The starting design is a 94-residue helical minibinder that lays its first two helices against a phage tail fiber assembly protein from Gammaproteobacteria. All structures here are modeled, so every effect on binding is a prediction rather than a measurement.

Target: MERIEVLSAAHPRHYAADPDSITLDVLFAHLPEQVQFAARKDDSEEHGRELYSRAVFGEFGDIEVITPSPPTETQQQARLNEELKQAATAMAPLKDADTLGIISDAERQRLTAWQRYRVTLYRLPQSDGWPTEVNWPEMPQ

Starting design: DVKEIFKAIYKAANFIFMIFMFLLRKLKKKKPSKEIDSLIEWLKDIRRNFYEDLLEVYFDGGDPKALEKVIKKYKSKIKKFKKKFEEVKKEVEQ

The predicted pose of the binder on its target:
Amino acid sequence: MERIEVLSAAHPRHYAADPDSITLDVLFAHLPEQVQFAARKDDSEEHGRELYSRAVFGEFGDIEVITPSPPTETQQQARLNEELKQAATAMAPLKDADTLGIISDAERQRLTAWQRYRVTLYRLPQSDGWPTEVNWPEMPQ
Amino acid sequence: DVKEIFKAIYKAANFIFMIFMFLLRKLKKKKPSKEIDSLIEWLKDIRRNFYEDLLEVYFDGGDPKALEKVIKKYKSKIKKFKKKFEEVKKEVEQ
Repeated sequence: MERIEVLSAAHPRHYAADPDSITLDVLFAHLPEQVQFAARKDDSEEHGRELYSRAVFGEFGDIEVITPSPPTETQQQARLNEELKQAATAMAPLKDADTLGIISDAERQRLTAWQRYRVTLYRLPQSDGWPTEVNWPEMPQ
Repeated sequence: DVKEIFKAIYKAANFIFMIFMFLLRKLKKKKPSKEIDSLIEWLKDIRRNFYEDLLEVYFDGGDPKALEKVIKKYKSKIKKFKKKFEEVKKEVEQ
């Protein structure tokens, strides 16, 4: 029976988006160079469970916590513009129905929800948390 | 603190595992055998189970009595392993 053999591992890091794993650069005996490997406490492979424990207990040094960079003004403005565009697209046929006098009660409620959503979006750049801590409104269904 | 205590215990145990693994690989290089391969796999099993037990106690709050039980369990397992290792080593060196 042949087990996968770990020759070395380095650079333990924890990505905040993946709370159940520790990622390492691992050199396996059967591979010619290091690969990224996500070790988990409940990994199906024994070498994964072992690497996780070794990393937790500090064999490879301190575990670096990697968080995403805060969003930029440019990124948040782009998201805002896209959501405003989606709102305009969703509202267009509802506005046409209203203008023609054939809007249903359910369609009118949807139009009102989109209008509230769009007003909230418009006000986001003036909020205290812009652009780093933005409370994005929930899109109407 | 609790994390530093567990790291210290891990390091002490890992040193023992590394010594036996080194000695087994040296012995295998000198005289390969299925018996030596079995010892290597047995040591790997002891090591993995110890680390998993240690990790469980650590995440469960690091209770000193639970830690003592884990240490006693693996000291016993290493004692049995060491006895068999010495028998095999003697046979190879004859």

Binder Phe6, Lys7, Tyr10, Leu54, Leu55 and Tyr58 gather around the target's Phe57. The binder's second helix also forms salt bridges to target Arg3, in a loop, and to Glu46, Arg49 and Glu50, on a helix.

Should K44F and L55I be adopted, the target is predicted to be held about as tightly as by the starting design. On the second helix, Phe44 rests against target Arg3, which lysine only grazed, while Ile55 loses leucine's contact with target Lys41. Gain and loss may cancel, and neither mutation is kept.

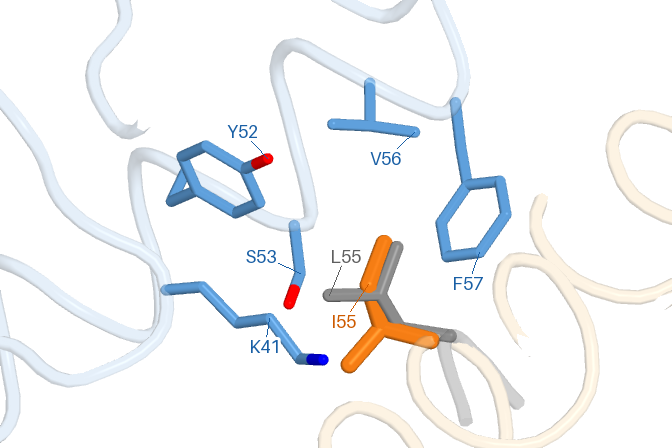
L55I beside target Lys41, Tyr52, Val56 and Phe57, with the old side chain gray, the new one orange and target residues blue. Dashes in these pictures mark polar contacts in a single prediction; the discussion ignores those that don't recur across predictions.

For the K44F, E52D and E56D variant, predicted binding persists essentially unchanged. Phe44 again meets target Arg3, and Asp56 pairs with target Lys41, but the shorter Asp52 gives up the salt bridge to target Arg49. The starting design remains the running best.

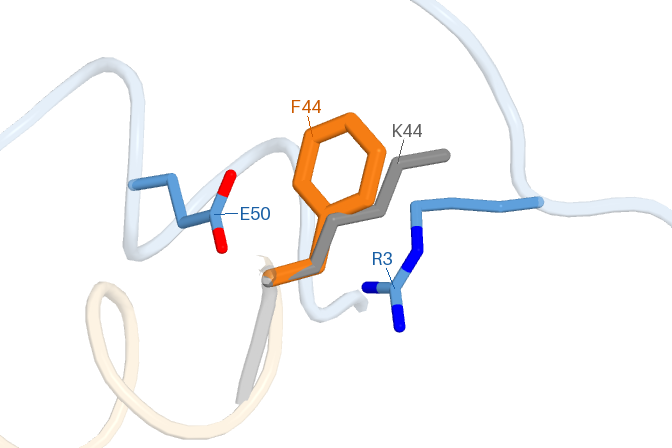
K44F with target Arg3 and Glu50.

The modeled complex with the F6W, E41Q and R47K variant is less tight than that of the running best. No reliable placement emerges to explain this, although Gln41 lacks the charge that paired Glu41 with target Arg3, and Trp6 adds bulk where the binder met target Phe57.

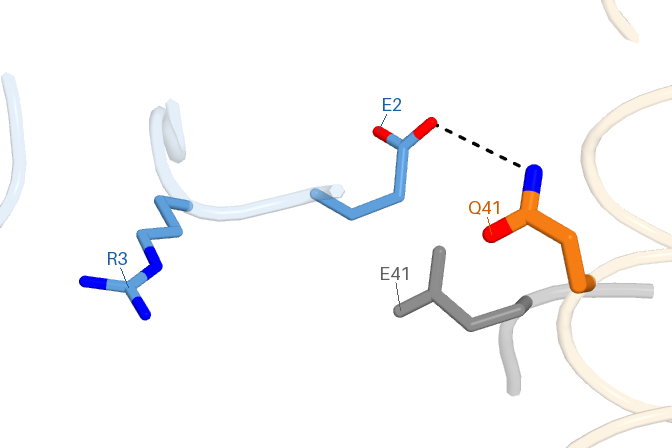
E41Q with target Glu2 and Arg3.

Should R25K, R47K and R48L be adopted, a tighter hold is expected. Binder Arg48 paired with target Glu46 but lay near target Arg3 and Arg49. Leucine instead lies against target Glu46 and Glu50, plausibly relieving repulsion, though its effect is not isolated. Lys47 preserves the bridge to target Glu50, and Lys25 makes no lasting contact. This candidate becomes the running best.

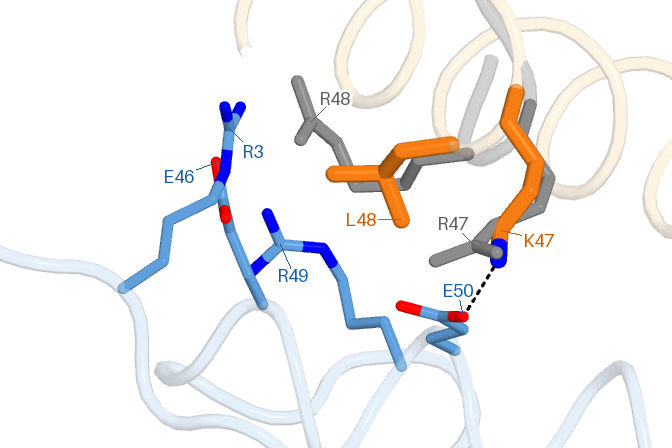
R48L and R47K among target Arg3, Glu46, Arg49 and Glu50.

For the K7W, L48A and F59Y variant, predicted binding deteriorates. Its position on the target is uncertain. Alanine may be too small to replace Leu48's packing, but the larger groups facing target Phe57 and Tyr52 could also contribute.

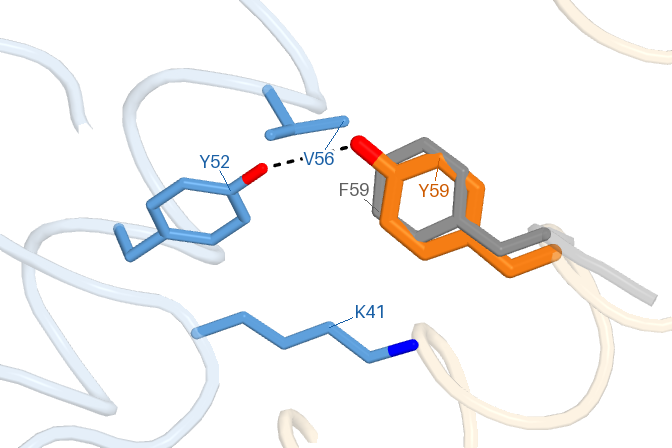
F59Y with target Lys41, Tyr52 and Val56.

The Y10S, E52D and K77N variant forms a tighter computed complex than the running best. On the first helix, Ser10 gives up tyrosine's contact with target Arg54 but still touches Phe57 and hydrogen-bonds to Glu59. The smaller residue may let the helix settle differently: binder Lys7 shifts to target Gly58, Lys11 reaches target Glu59, and Lys25 pairs with target Glu5. Asp52 here retains the bridge to target Arg49, and Asn77 lies off the interface. All three are carried forward.

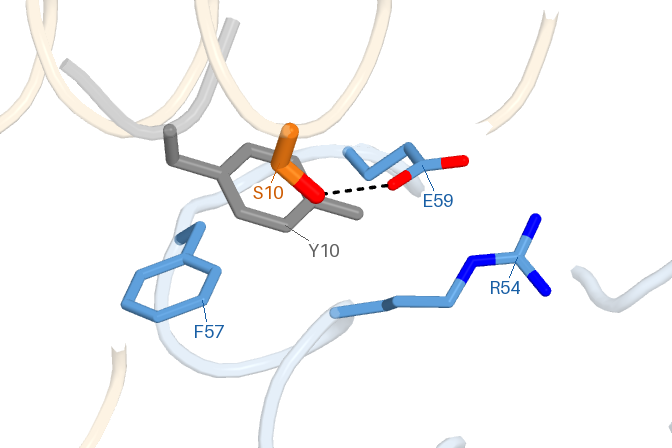
Y10S with target Arg54, Phe57 and Glu59.

Should F6W, N14L and F59W be adopted, the predicted hold weakens. Trp6 stays on target Phe57 and Leu14 gains target Arg54, but binder positions 55 and 59 lose target Val56, while Ser10 and Lys11 release target Glu59. The larger rings may displace their neighbors.

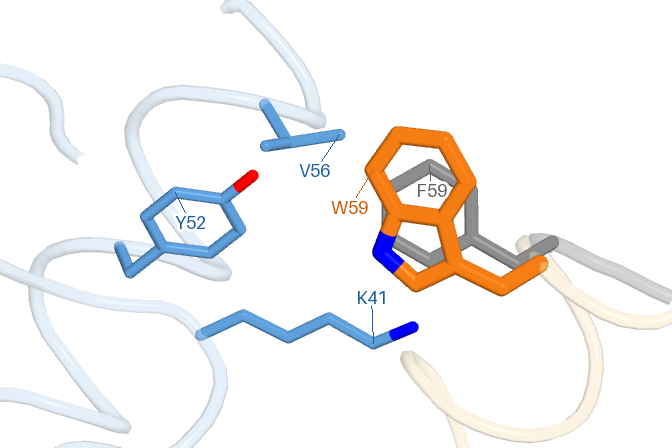
F59W with target Lys41, Tyr52 and Val56.

For the K47R and L48N variant, computed binding deteriorates sharply. There is no dependable pose to inspect. Arginine at binder position 47 has already paired with target Glu50, so suspicion falls more on polar asparagine replacing the leucine against target Glu46.

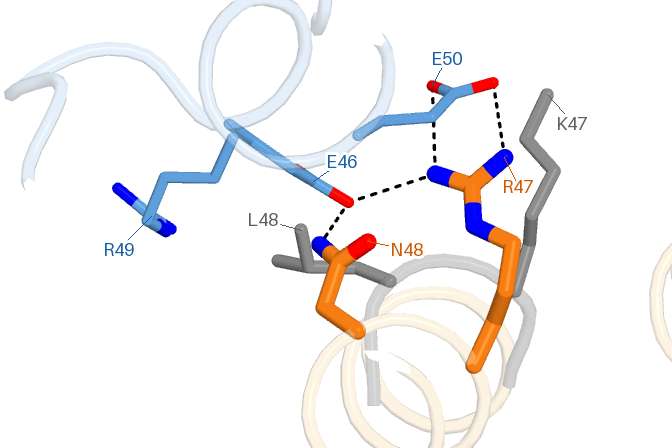
K47R and L48N with target Glu46, Arg49 and Glu50.

The complex with the K3L, L48F and L55F variant is predicted to be far looser than the running best's, and its geometry is unresolved. Binder Lys3 lay against target Phe57, and both leucines against the target helix, where rigid aromatic rings may not fit.

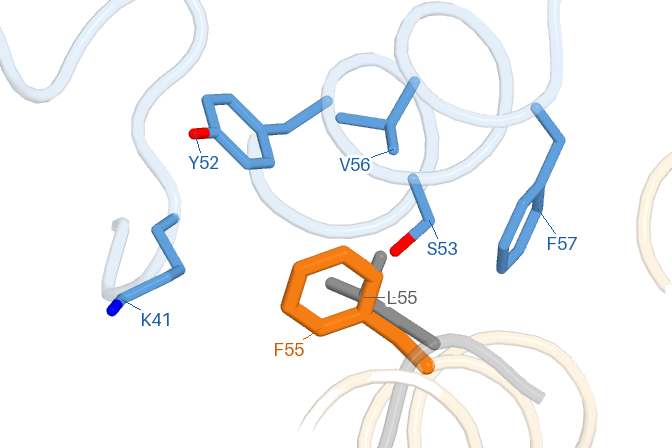
L55F with target Tyr52, Ser53, Val56 and Phe57.

Should D45R, L54V and L55V be adopted, a much weaker hold is expected. The candidate finds no convincing placement. Arg45 would turn a salt bridge with target Arg3 into a meeting of like charges, and the shorter valines may fall short of target Phe57.

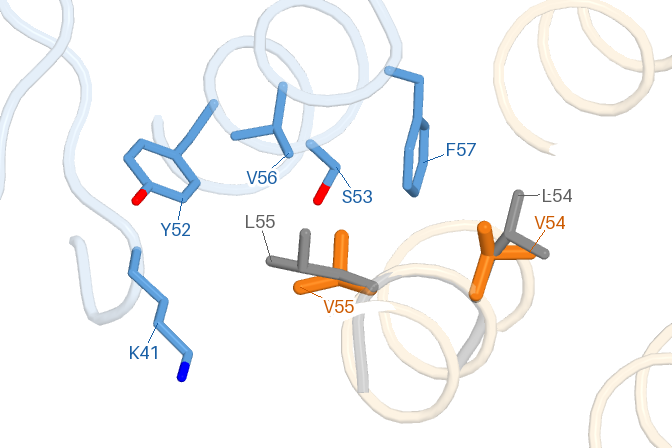
L55V and L54V, laid onto the earlier design's pose, with target Tyr52, Val56 and Phe57.

For the K44F and L55I variant of the running best, predicted binding improves greatly. Lys44 touched only target Arg3, whereas Phe44 spans Arg3, Ile4 and Glu5. Ile55 releases target Tyr52 but keeps Ser53, Val56 and Phe57. Binder Asn14, Phe17 and Glu41 also gain packing. The same pair made little difference in the starting design, so its value appears to depend on the intervening mutations. Both are kept.

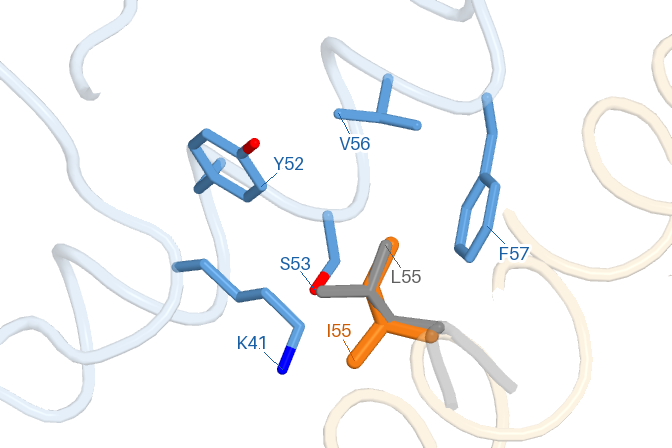
L55I with target Tyr52, Ser53, Val56 and Phe57.

The F6Y, I19T and F59L variant forms a modeled complex about as tight as the running best's. Tyr6 preserves the ring contact with target Phe57, Thr19 is away from the target, and Leu59 keeps target Lys41 while losing Tyr52. That last contact seems dispensable, but the running best stands.

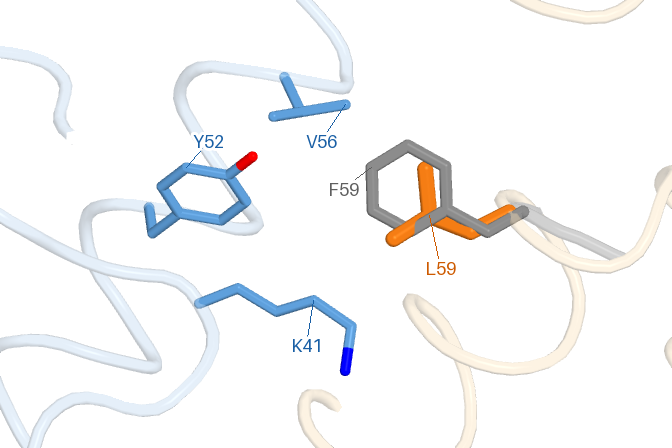
F59L with target Lys41, Tyr52 and Val56.

Should K3R and K47R be adopted, the target is expected to be held more weakly. Binder Arg3 adds a salt bridge to target Asp62 and a hydrogen bond to the backbone of target Val56. However, Arg47, still paired with target Glu50, brings its charge near target Arg54, and binder Phe17 and Leu48 lose some packing. These costs may outweigh the new bonds.

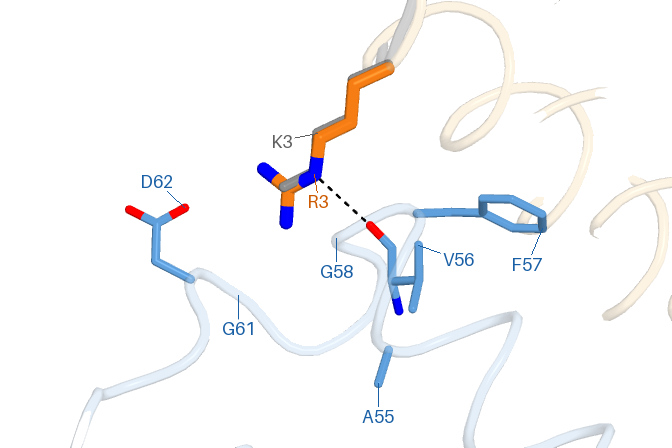
K3R with target Val56, Phe57 and Asp62.

For the F6Y, S10A and D45S variant, modeled binding deteriorates greatly. Ala10 has no hydroxyl to offer target Glu59, and Ser45 forfeits the salt bridge to target Arg3. Tyr6 stays on target Phe57 and was tolerated earlier, so the lost polar links are the likelier cause.

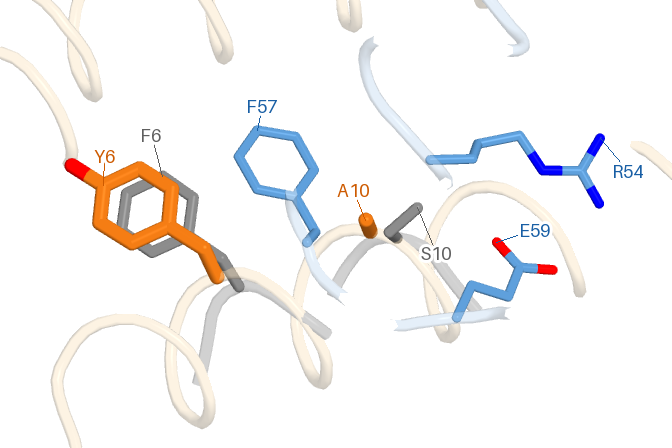
S10A and F6Y with target Arg54, Phe57 and Glu59.

The complex with the N14R, F44Y and I55L variant is computed to be less tight than the running best's. Arg14 pairs with target Glu59 but approaches the like charge of target Arg54. Tyr44 keeps only target Arg3, and binder Phe17 and Lys25 lose target Glu5. Leu55 regains target Lys41 and Tyr52, apparently without compensating.

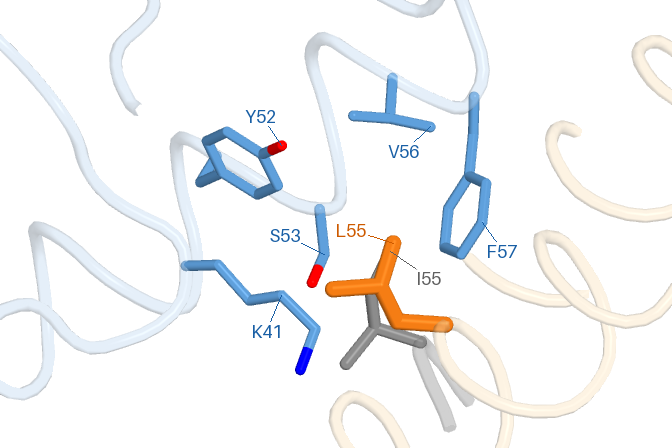
I55L with target Lys41, Tyr52, Val56 and Phe57.

Should S38D and E41N be adopted, the predicted hold stays about the same. Binder position 38 makes no steady contact either way. Asn41 loses the salt bridge and packing with target Arg3 but retains the backbone hydrogen bond, which suggests that charge here is optional. Neither mutation is kept.

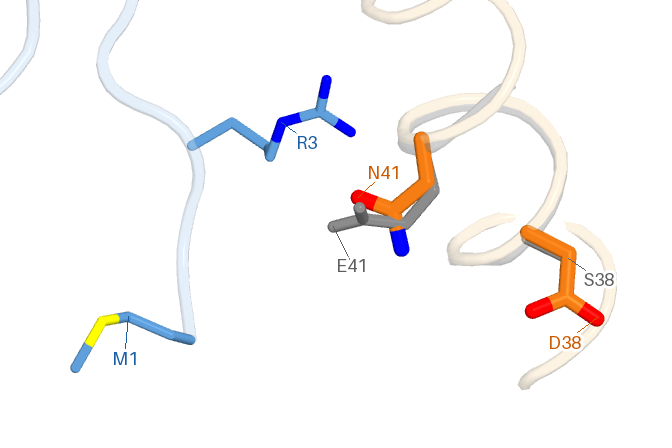
E41N and S38D with target Met1 and Arg3.

For the K47Y and I55N variant, computed binding is little changed. Tyr47 replaces the salt bridge to target Glu50 with a hydrogen bond, and Asn55 trades nonpolar packing for a hydrogen bond to target Ser53. The new bonds may offset the losses, and the running best stands.

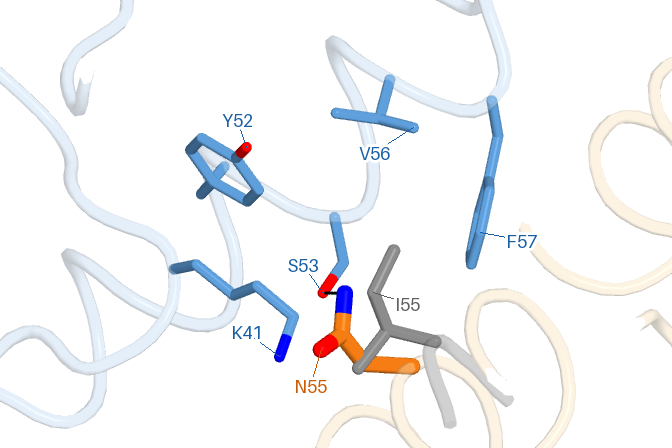
I55N with target Ser53, Val56 and Phe57.

The F44A, L48I and D52N variant is predicted to form a looser complex than the running best. Ala44 no longer reaches target Ile4 or Glu5, Ile48 loses target Glu50, and neutral Asn52 only brushes target Arg49. Any of these losses could contribute.

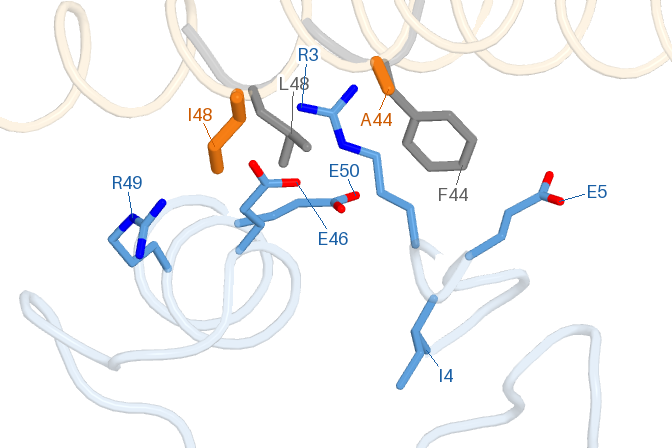
L48I and F44A with target Arg3, Ile4, Glu5, Glu46 and Glu50.

The best design overall carries Y10S, R25K, K44F, R47K, R48L, E52D, L55I and K77N, and is predicted to bind far better than the start.

Final design: DVKEIFKAISKAANFIFMIFMFLLKKLKKKKPSKEIDSLIEWLFDIKLNFYDDLIEVYFDGGDPKALEKVIKKYKSNIKKFKKKFEEVKKEVEQ

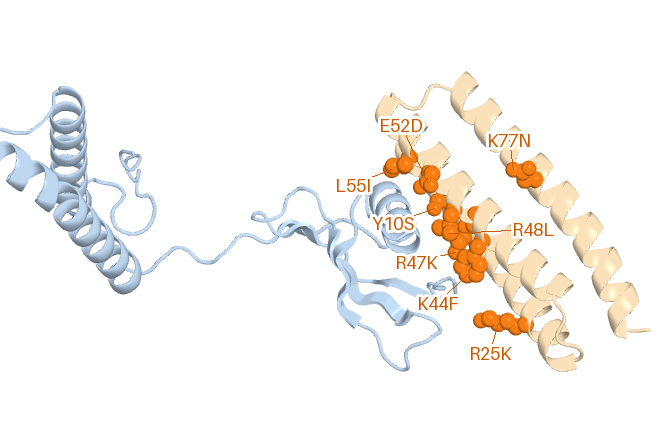
The final complex, with the target pale blue, the binder pale orange and side chains that differ from the start as orange spheres.

The predictions favor a binder that surrounds target Val56 and Phe57 with hydrophobic side chains, here Phe6, Leu54, Ile55 and Tyr58, and spreads Phe44 over the target loop from Arg3 to Glu5. They also favor a small hydrogen-bond donor at binder position 10 for target Glu59, leucine at 48, acids at 45 and 52 for target Arg3 and Arg49, and lysine at 47 for target Glu50. Binder positions 41 and 59 allow some variation, as do 47 and 55 when hydrogen bonds replace lost contacts.

Because mutations come in groups, each preference is an inference. With that caution, the predictions disfavor arginines near the target's own, tryptophan at binder position 6, added aromatic bulk at 48 and 55, and the loss of the polar groups' partners in bonding at 10 and 45.